Engineer: An aspartate sits in a loop at the site where this antibody Fv meets its target, a host attachment protein from Bacteroidota, or possibly one domain of it.

Target sequence: MEKYTNNKEYIGIWLDHSEAHFIRPYIDQGIINTIHSSLESRQRIPGEAADGTRVGKYHSTNNEYTKHQLQQNQIHAFYKQIAEALLSYTDIFIFGPTTAREELENYLLGEMKKKFENKKIRLEASDYMTKNQMVERVIDFFKAHG

Starting antibody: VH: QVQLQQSGAELVKPGASVKLSCKASGYTFTKYYMYWVKQRPGQGLEWIGEISPGDGGTNFNEKFKSKATLTVDKSSSTAYMQLSSLTSEDSAVYYCTRLIGNGYWGQGTLVTVSA VL: DIQMTQSPASLSVSVGETVTITCRASENIHNFLAWYQQKQGKSPQLLVYAASELADGVPSRFSGSGSGTQYSLKINSLQSEDFGSYYCQHIRKQPFTFGGGTKLEIK

The two are predicted to dock like this:
């Protein structure tokens, strides 16, 4: 018989493509960290035309390709940062209103498979919600699915 | 109003045991872990461990695993820490706390181990 | 265990000065860091969580910063009520160890 109850490290993570909130159940400040995507800080690409400006076609095509590359790099950096923060947890509950929750899981079990394959990862779709609602959901989840 | 009321100062002999209490009020006791912290006079803070008042599950700093035993009594909303085999190194103020967040800490219990 | 190295151990400063206290973690703690203030004879009180988020009621002259293994607490325009001891704590993984503390004394 084991002498101690457990060494489990529980975390909930609510995310969309802009931010990820880390919620530790049963702690006074439920949200204990927030990681922000750089996607919100979108930069205007030099050479984008204002209305009425006569700009060559190559400017428009190049700007669209450049924007796509920046967004992919930013999303990948966001998931990488989240994954590294999650390494110390054994039981992870991922939820949120966008496909970011599934993209994060794919990142964890793809690019970081050896580090995450033995962790308990569970997903749930959710609506956009308040920070208090996020904390409540995490507590309820781990109470029910402990 | 959240309050963590700790038991009074203890003067004890080496080799003895002592049981410290922390009575919680003003919140749902089973909703939050209770943490215990040690502070030797004029020195820093050491995290001892935590207890889930819901199921009694504990986690310890390994340094204190054989020294401290954590329990709760849900009916009285009281957390306990027993310190065993006391030495002069155990002379300290001991805090209970809902660490991180609103900063709810008990007032501390002074334990003095003296021959 | 993650070790927290806090510096300086003590500091003597005048009211109105700006103070910076640092904590170094023995491994990346990913901004899972809190700062506490403890006045003489009192329990510690939370100042900062998540490395840079001010706790409710904490004056804006306090700020936290840092990432990875290196974190700082800054006190701008020091007030007489700010002296006491300051501690960092990581909550990255158990045990949730504290730094050794910084005693801030009025010159």
């Amino acid at each position: 018989m084991e002498k101690y109850t457990n060494n489990k490290e529980y975390i909930g993570i609510w995310l969309d493509h802009s931010e990820a909130h880390f919620i530790r159940p049963y702690i006074d400040q439920g949200i204990i960290n927030t990681i922000h995507s750089s996607l919100e800080s979108r930069q205007r690409i030099p050479g984008e035309a204002a209305d009425g400006t006569r700009v060559g076609k190559y400017h428009s095509t190049n700007n669209e390709y450049t924007k796509h590359q920046l967004q992919q790099n930013q999303i990948h950096a966001f998931y990488k940062q989240i994954a590294e923060a999650l390494l110390s947890y054994t039981d992870i509950f991922i939820f949120g209103p966008t496909t970011a929750r599934e993209e994060l899981e794919n990142y964890l079990l793809g690019e970081m498979k050896k580090k995450f394959e033995n962790k308990k990862i569970r997903l749930e779709a959710s609506d956009y919600m308040t920070k208090n609602q996020m904390v409540e959901r995490v507590i309820d989840f781990f109470k029910a699915h402990g | 109003q959240v309050q963590l009321q700790q038991s009074g100062a203890e003067l004890v002999k080496p080799g003895a045991s002592v049981k410290l209490s922390c009575k919680a009020s003003g919140y749902t006791f089973t909703k939050y872990y209770m943490y215990w912290v040690k502070q030797r006079p004029g020195q820093g803070l050491e995290w001892i461990g935590e207890i889930s008042p819901g199921d009694g599950g504990t986690n310890f700093n390994e340094k204190f695993k054989s020294k401290a035993t954590l329990t709760v009594d849900k009916s009285s909303s009281t957390a306990y820490m027993q310190l065993s085999s006391l030495t002069s190194e155990d002379s300290a103020v001991y805090y209970c706390t809902r660490l991180i967040g609103n900063g709810y800490w008990g007032q501390g219990t002074l334990v003095t181990v003296s021959a | 265990d993650i070790q927290m190295t806090q510096s300086p151990a003590s500091l003597s400063v005048s009211v109105g000065e700006t103070v910076t206290i640092t904590c170094r973690a023995s491994e990346n703690i990913h901004n899972f860091l809190a700062w506490y203030q403890q006045k003489q004879g009192k329990s510690p009180q939370l100042l900062v969580y998540a490395a840079s988020e001010l706790a409710d009621g904490v004056p804006s002259r306090f700020s936290g910063s840092g990432s990875g293994t290196q974190y700082s607490l800054k006190i701008n325009s020091l007030q007489s009520e700010d002296f006491g001891s300051y501690y960092c704590q990581h909550i990255r993984k158990q045990p949730f160890t504290f730094g050794g503390g910084t005693k801030l004394e009025i010159k």

How do they fit together?

Analyst: Every structure and binding outcome here comes from computation, not measurement. Numbering is sequential along each chain; residues marked heavy or light are the antibody's, and the rest are the target's.

That aspartate, Asp28, forms a salt bridge with heavy Arg98, while heavy Tyr32 and heavy Tyr33 lie along its loop. Light Phe32 rests against Phe22, Ile32, Asn33 and Ala85, where the target's strands meet a helix.

Engineer: Evaluate the effect on affinity of tyrosine in place of light Phe32, with leucine in place of light Ala50.

Analyst: Predicted affinity decreases. The CDR-L1 phenylalanine covers a mostly nonpolar patch, and the CDR-L2 alanine grazes Ile32 and Asn33. Enlarging both may crowd that spot, but the variant has no reliable pose, and neither mutation can be blamed alone.

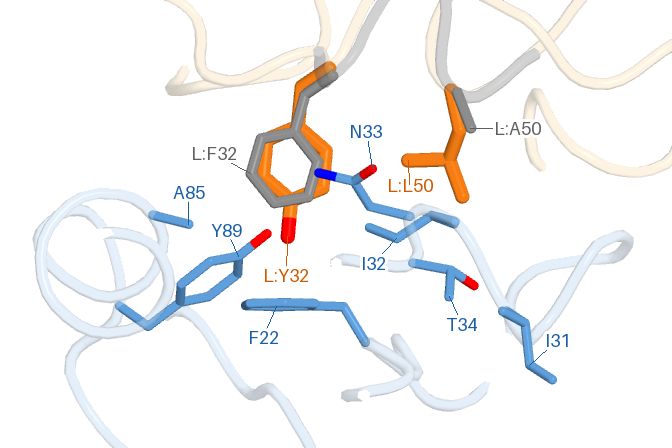
Tyrosine in place of light Phe32 and leucine in place of light Ala50 are overlaid on the earlier pose near Phe22, Ile32 and Asn33, with old side chains gray, new ones orange and target residues blue. The close-ups each come from a single predicted structure, whose polar contacts are dashed; the text follows the consensus of the predictions, so the two can differ.

Engineer: So if I introduce arginine in place of light His30, does binding go down?

Analyst: Yes, it is predicted to drop. This CDR-L1 histidine lies against Glu84 and Ala85 and hydrogen-bonds to Asn33 through its backbone. Arginine might seem a natural partner for the glutamate, but the variant cannot be placed with confidence, so the cause stays unclear.

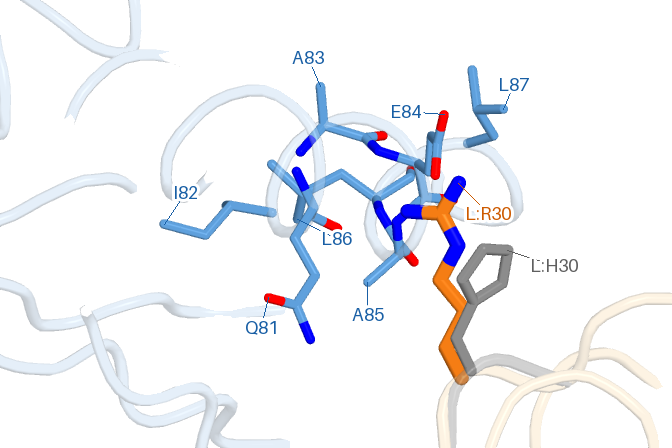
Arginine in place of light His30 is overlaid on the earlier pose beside Gln81, Glu84 and Ala85.

Engineer: Asparagine in place of heavy Gly57, plus tyrosine in place of light Phe32: keep or toss?

Analyst: Toss; modelled binding worsens. The CDR-H2 glycine only brushes Thr5, and the variant's pose is uncertain. Both losing pairs share the tyrosine, which hints that its hydroxyl suits the nonpolar patch poorly, though neither step isolates it.

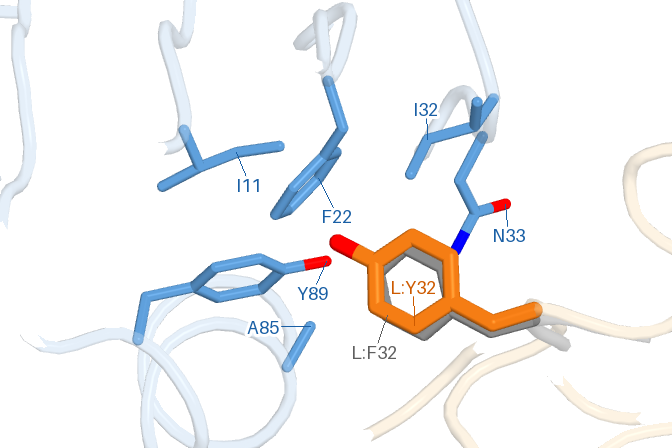
Tyrosine in place of light Phe32 is overlaid on the earlier pose among Phe22, Ile32 and Ala85.

Engineer: Gain, loss or no change from arginine in place of heavy Lys31?

Analyst: A predicted gain. The CDR-H1 lysine hardly reaches Tyr26 and Ile139. Arginine settles against Ile139 and forms salt bridges with Glu136 and Asp140. Its broad charged group plausibly serves those acids well enough to offset the like charge of nearby Lys143. This becomes the best design so far.

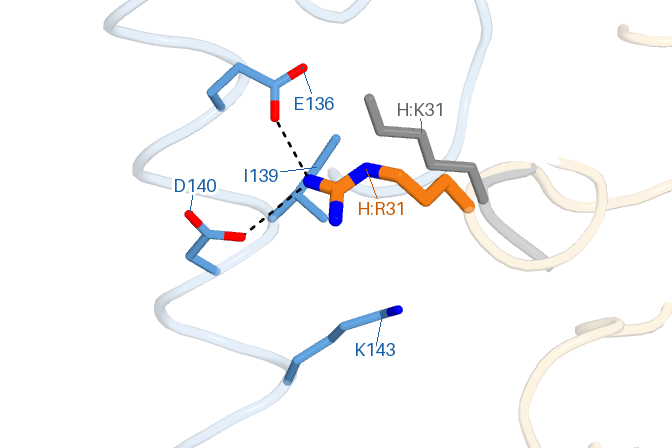
Arginine in place of heavy Lys31 is shown with Glu136, Ile139, Asp140 and Lys143.

Engineer: I wonder how aspartate in place of light Phe32 affects recognition of the target.

Analyst: Predicted recognition suffers badly. In the best design so far, the ring contacts Phe22, Ile32, Asn33, Ala85 and Tyr89. Aspartate yields no dependable pose, probably because it removes that packing and puts a charge against nonpolar surface.

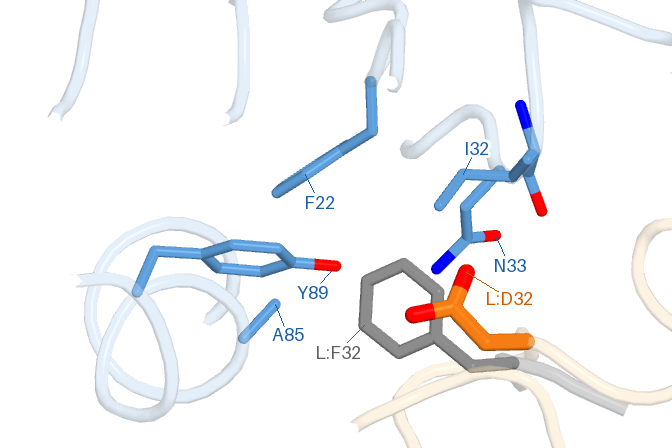
Aspartate in place of light Phe32 is overlaid on the earlier pose near Phe22, Ile32 and Tyr89.

Engineer: Evaluate the effect on affinity of serine in place of heavy Tyr104.

Analyst: Computed affinity decreases. This CDR-H3 tyrosine only skims Asp28, and serine makes no lasting contact. Light Phe32 also loses its packing against Ala85. The direct contact explains little; the ring may instead help position the surrounding loops.

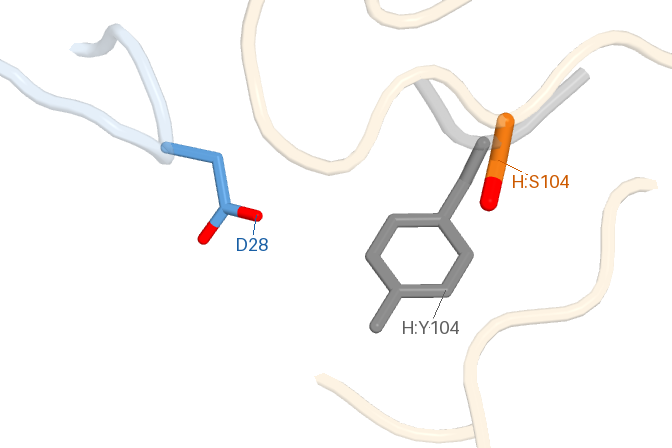
Serine in place of heavy Tyr104 is shown with Asp28.

Engineer: So if I introduce tryptophan in place of light Phe32, does binding go down?

Analyst: Yes, it drops sharply in the prediction. Phenylalanine fits among Phe22, Ile32 and Ala85, whereas tryptophan gives no trustworthy pose. Being aromatic is apparently not enough, and the larger ring system may not fit.

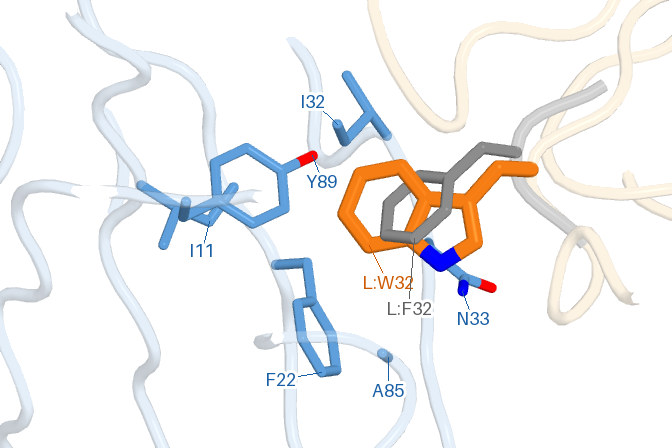
Tryptophan in place of light Phe32 is shown with Phe22, Ile32, Ala85 and Tyr89.

Engineer: Tyrosine in place of light Ile91, with leucine in place of light Arg92: keep or toss?

Analyst: Keep; predicted binding improves greatly. Both sit in CDR-L3. Tyrosine retains isoleucine's packing against Ile32 and adds a hydrogen bond to that residue's backbone. Leucine gives up arginine's side-chain hydrogen bonds to Ser88 and the backbone of Glu84 and Ala85, but still covers nonpolar Ala85 and bonds to Ser88 through its own backbone.

Elsewhere, heavy Thr58 gains hydrogen bonds to Tyr4 and Asn6, while heavy Arg31 loses its bridge to Asp140 and its closeness to Lys143. The credit cannot be divided, and both mutations join the best design so far.

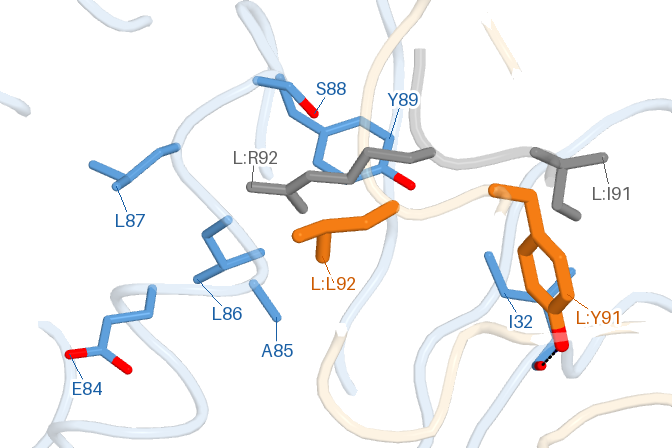
Tyrosine in place of light Ile91 and leucine in place of light Arg92 are shown with Ile32, Ala85 and Ser88.

Engineer: Gain, loss or no change from histidine in place of heavy Ile100 and lysine in place of heavy Gly103?

Analyst: A predicted loss. In CDR-H3, histidine rests on Gln29, which isoleucine only brushes, but lysine loses glycine's backbone hydrogen bond to Asp28 and finds no stable partner. Glycine may allow a loop shape that lysine resists, although either mutation could be responsible.

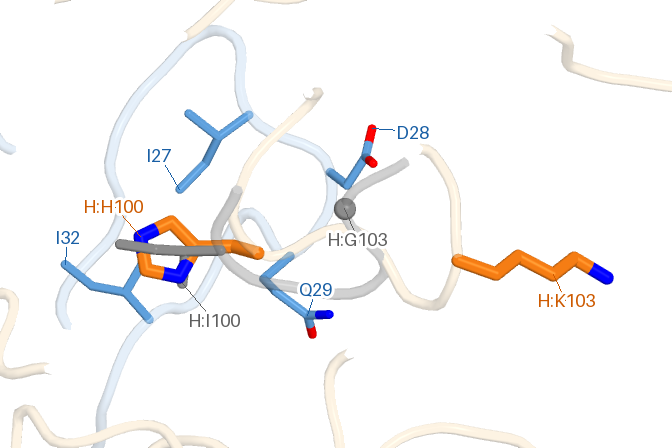
Histidine in place of heavy Ile100 and lysine in place of heavy Gly103 are shown with Asp28 and Gln29.

Engineer: Could you help me understand what lysine in place of heavy Tyr32 does to recognition?

Analyst: Modelled recognition looks essentially the same. The CDR-H1 tyrosine lies across Tyr26, Ile27 and Asp28; lysine keeps only Asp28 but forms a salt bridge with it. Heavy Tyr33 gains packing, while hydrogen bonds to Lys3 and Asn6 disappear. These changes seem to cancel, and the tyrosine stays.

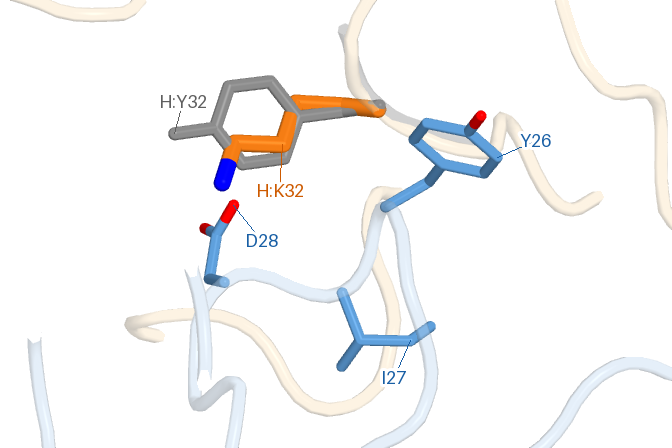
Lysine in place of heavy Tyr32 is shown with Tyr26, Ile27 and Asp28.

Engineer: Evaluate leucine in place of heavy Thr58 together with lysine in place of heavy Tyr104.

Analyst: There is no discernible effect on predicted affinity. In CDR-H2, leucine loses threonine's hydrogen bonds to the backbone of Tyr4 and Asn6, and in CDR-H3, lysine loses tyrosine's faint contact with Asp28. Perhaps in compensation, heavy Asn59 bonds to Glu9 and heavy Ile100 meets Ile32. Neither mutation is carried forward.

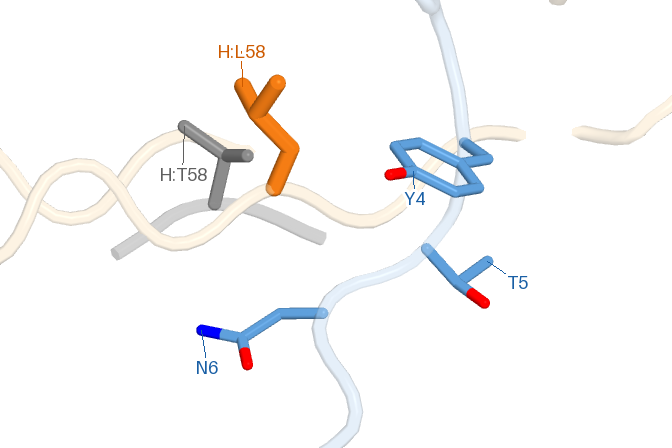
Leucine in place of heavy Thr58 is shown with Tyr4, Thr5 and Asn6.

Engineer: So if I introduce leucine in place of light Phe32, does binding go down?

Analyst: Yes, a steep drop is predicted. The ring's seat on Phe22, Ile32, Asn33 and Ala85 gives way to an uncertain pose. Leucine is nonpolar too, so the patch seems to need phenylalanine's flat shape and size.

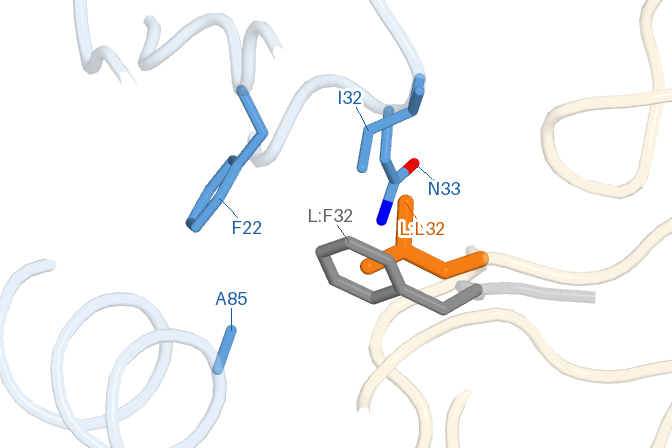
Leucine in place of light Phe32 is overlaid on the earlier pose near Phe22, Ile32 and Ala85.

Engineer: Lysine back in place of heavy Arg31: keep or toss?

Analyst: Either; predicted binding is about the same. In the best design so far, arginine only grazes Tyr26 and Ile139, and lysine grazes just Tyr26. Arginine's earlier advantage may depend on a pose that shifts with the CDR-L3 mutations. With nothing gained, arginine stays.

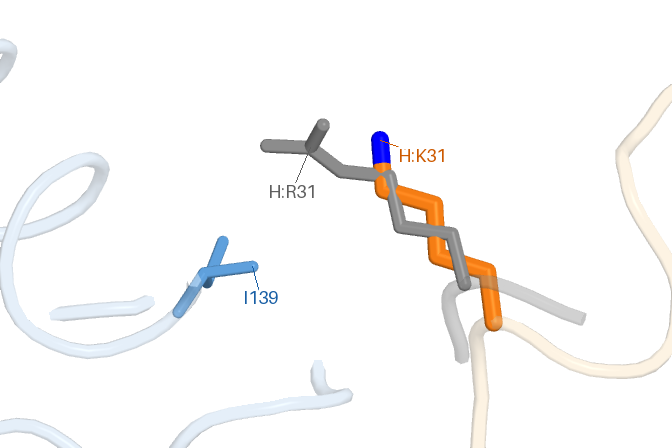
Lysine in place of heavy Arg31 is shown with Ile139.

Engineer: Gain, loss or no change from leucine in place of heavy Tyr33?

Analyst: A large predicted loss. This CDR-H1 tyrosine lies against Tyr26, and their backbones share a hydrogen bond. Leucine keeps neither interaction and merely brushes Glu9. Since its backbone could form the same bond, the ring probably holds the two loops in register.

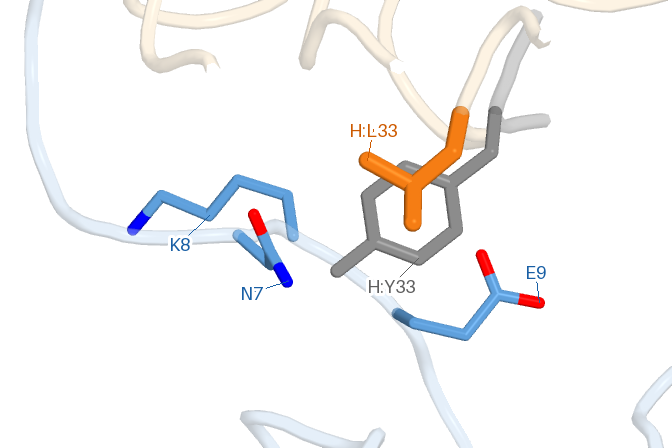
Leucine in place of heavy Tyr33 is shown near Asn7, Lys8 and Glu9, with the old binder overlaid on the new pose.

Engineer: I wonder how recognition responds to phenylalanine in place of light Tyr91 and asparagine in place of light Lys93.

Analyst: Recognition is predicted to suffer. Phenylalanine lacks the hydroxyl that bonds to the backbone of Ile32, and it loses the packing there too. Asparagine, like lysine, only skims Ser88. That points toward the hydroxyl, though this step does not isolate it.

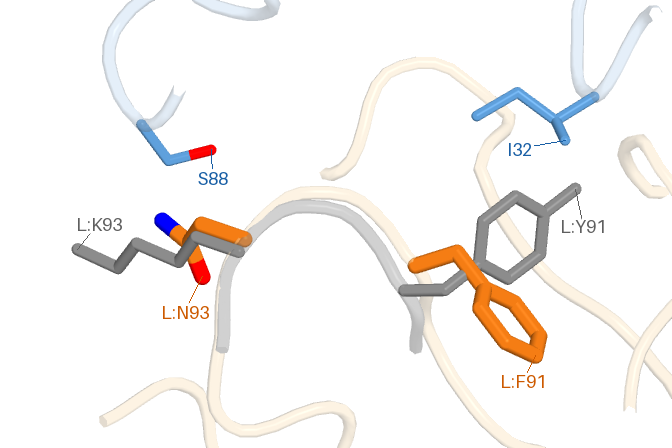
Phenylalanine in place of light Tyr91 and asparagine in place of light Lys93 are shown with Ile32 and Ser88.

Engineer: Evaluate the effect on affinity of arginine in place of light Tyr91.

Analyst: Computed affinity decreases greatly. Tyrosine offers Ile32 both a ring and a hydrogen bond, while the arginine variant has no reliable pose. Arginine can donate hydrogen bonds, but its charge and flexibility likely suit this nonpolar neighbour poorly.

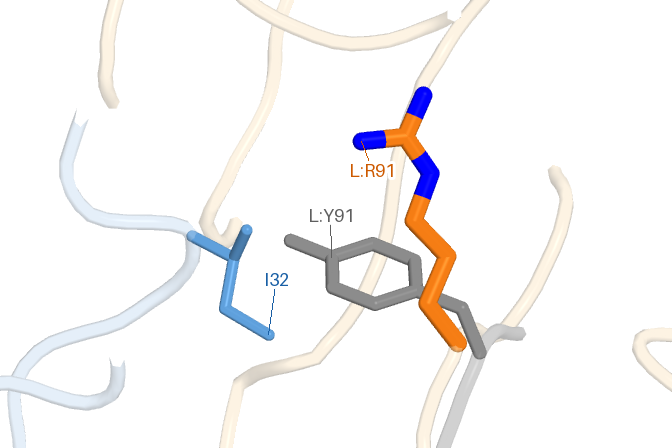
Arginine in place of light Tyr91 is shown with Ile32.

Engineer: So if I introduce leucine in place of heavy Ile100, does binding go down?

Analyst: No, predicted binding goes up. Isoleucine hardly reaches Ile27, Asp28 and Gln29. Leucine nestles against Gln29 and Ile32, and its backbone hydrogen-bonds to Gln29. Moving the branch point outward probably lets CDR-H3 sit closer, outweighing contacts lost elsewhere with Tyr26 and Lys3. The mutation is kept.

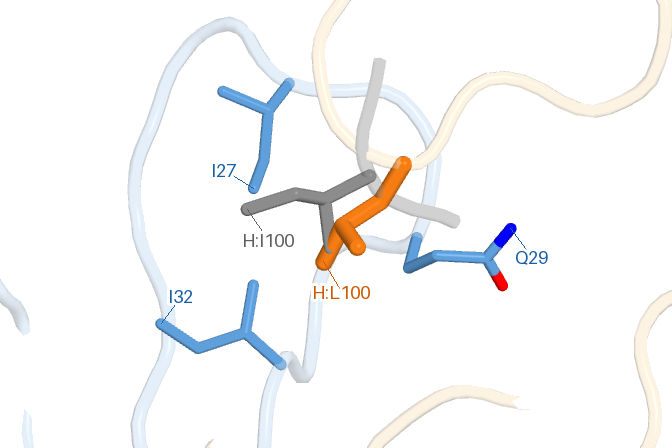
Leucine in place of heavy Ile100 is shown with Ile27, Gln29 and Ile32.

Engineer: Which design is best overall?

Analyst: That one, carrying heavy Arg31, heavy Leu100, light Tyr91 and light Leu92. It is predicted to bind far better than the start, with a confidently modelled interface.

Final antibody: VH: QVQLQQSGAELVKPGASVKLSCKASGYTFTRYYMYWVKQRPGQGLEWIGEISPGDGGTNFNEKFKSKATLTVDKSSSTAYMQLSSLTSEDSAVYYCTRLLGNGYWGQGTLVTVSA VL: DIQMTQSPASLSVSVGETVTITCRASENIHNFLAWYQQKQGKSPQLLVYAASELADGVPSRFSGSGSGTQYSLKINSLQSEDFGSYYCQHYLKQPFTFGGGTKLEIK

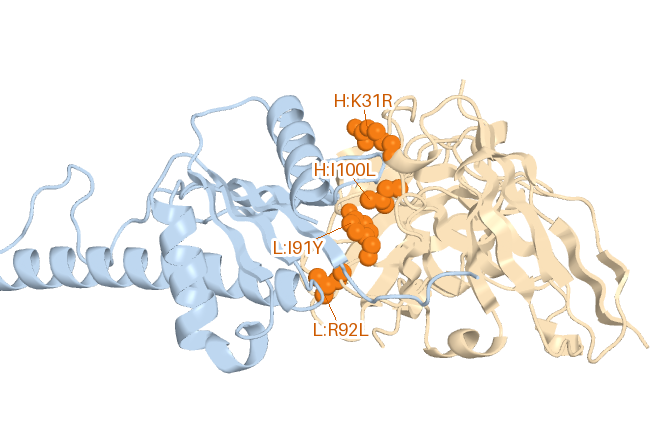
The whole final complex shows the target in pale blue, the binder in pale orange and side chains that differ from the start as orange spheres.

Engineer: What does this target want from a binder?

Analyst: The predictions favor closely fitted, uncharged side chains around the target's Ile32: light Phe32 on the patch shared with Phe22 and Ala85, light Tyr91 with its hydroxyl reaching the backbone, and heavy Leu100 spanning Gln29 and Ile32. Light Leu92 covers Ala85, though its own contribution is unresolved.

Along the target's loop, they favor heavy Tyr33 against Tyr26, and the best design retains heavy Arg98 against Asp28. There is more latitude at heavy position 32, which takes tyrosine or lysine. Heavy Arg31 can bridge to Glu136, but its benefit depends on context.

They disfavor serine at heavy position 104 and arginine at light position 30. Above all, they argue against swapping the ring of heavy Tyr33 for leucine, changing the size or shape of light Phe32, or putting charge at light positions 32 and 91, beside the target's Ile32.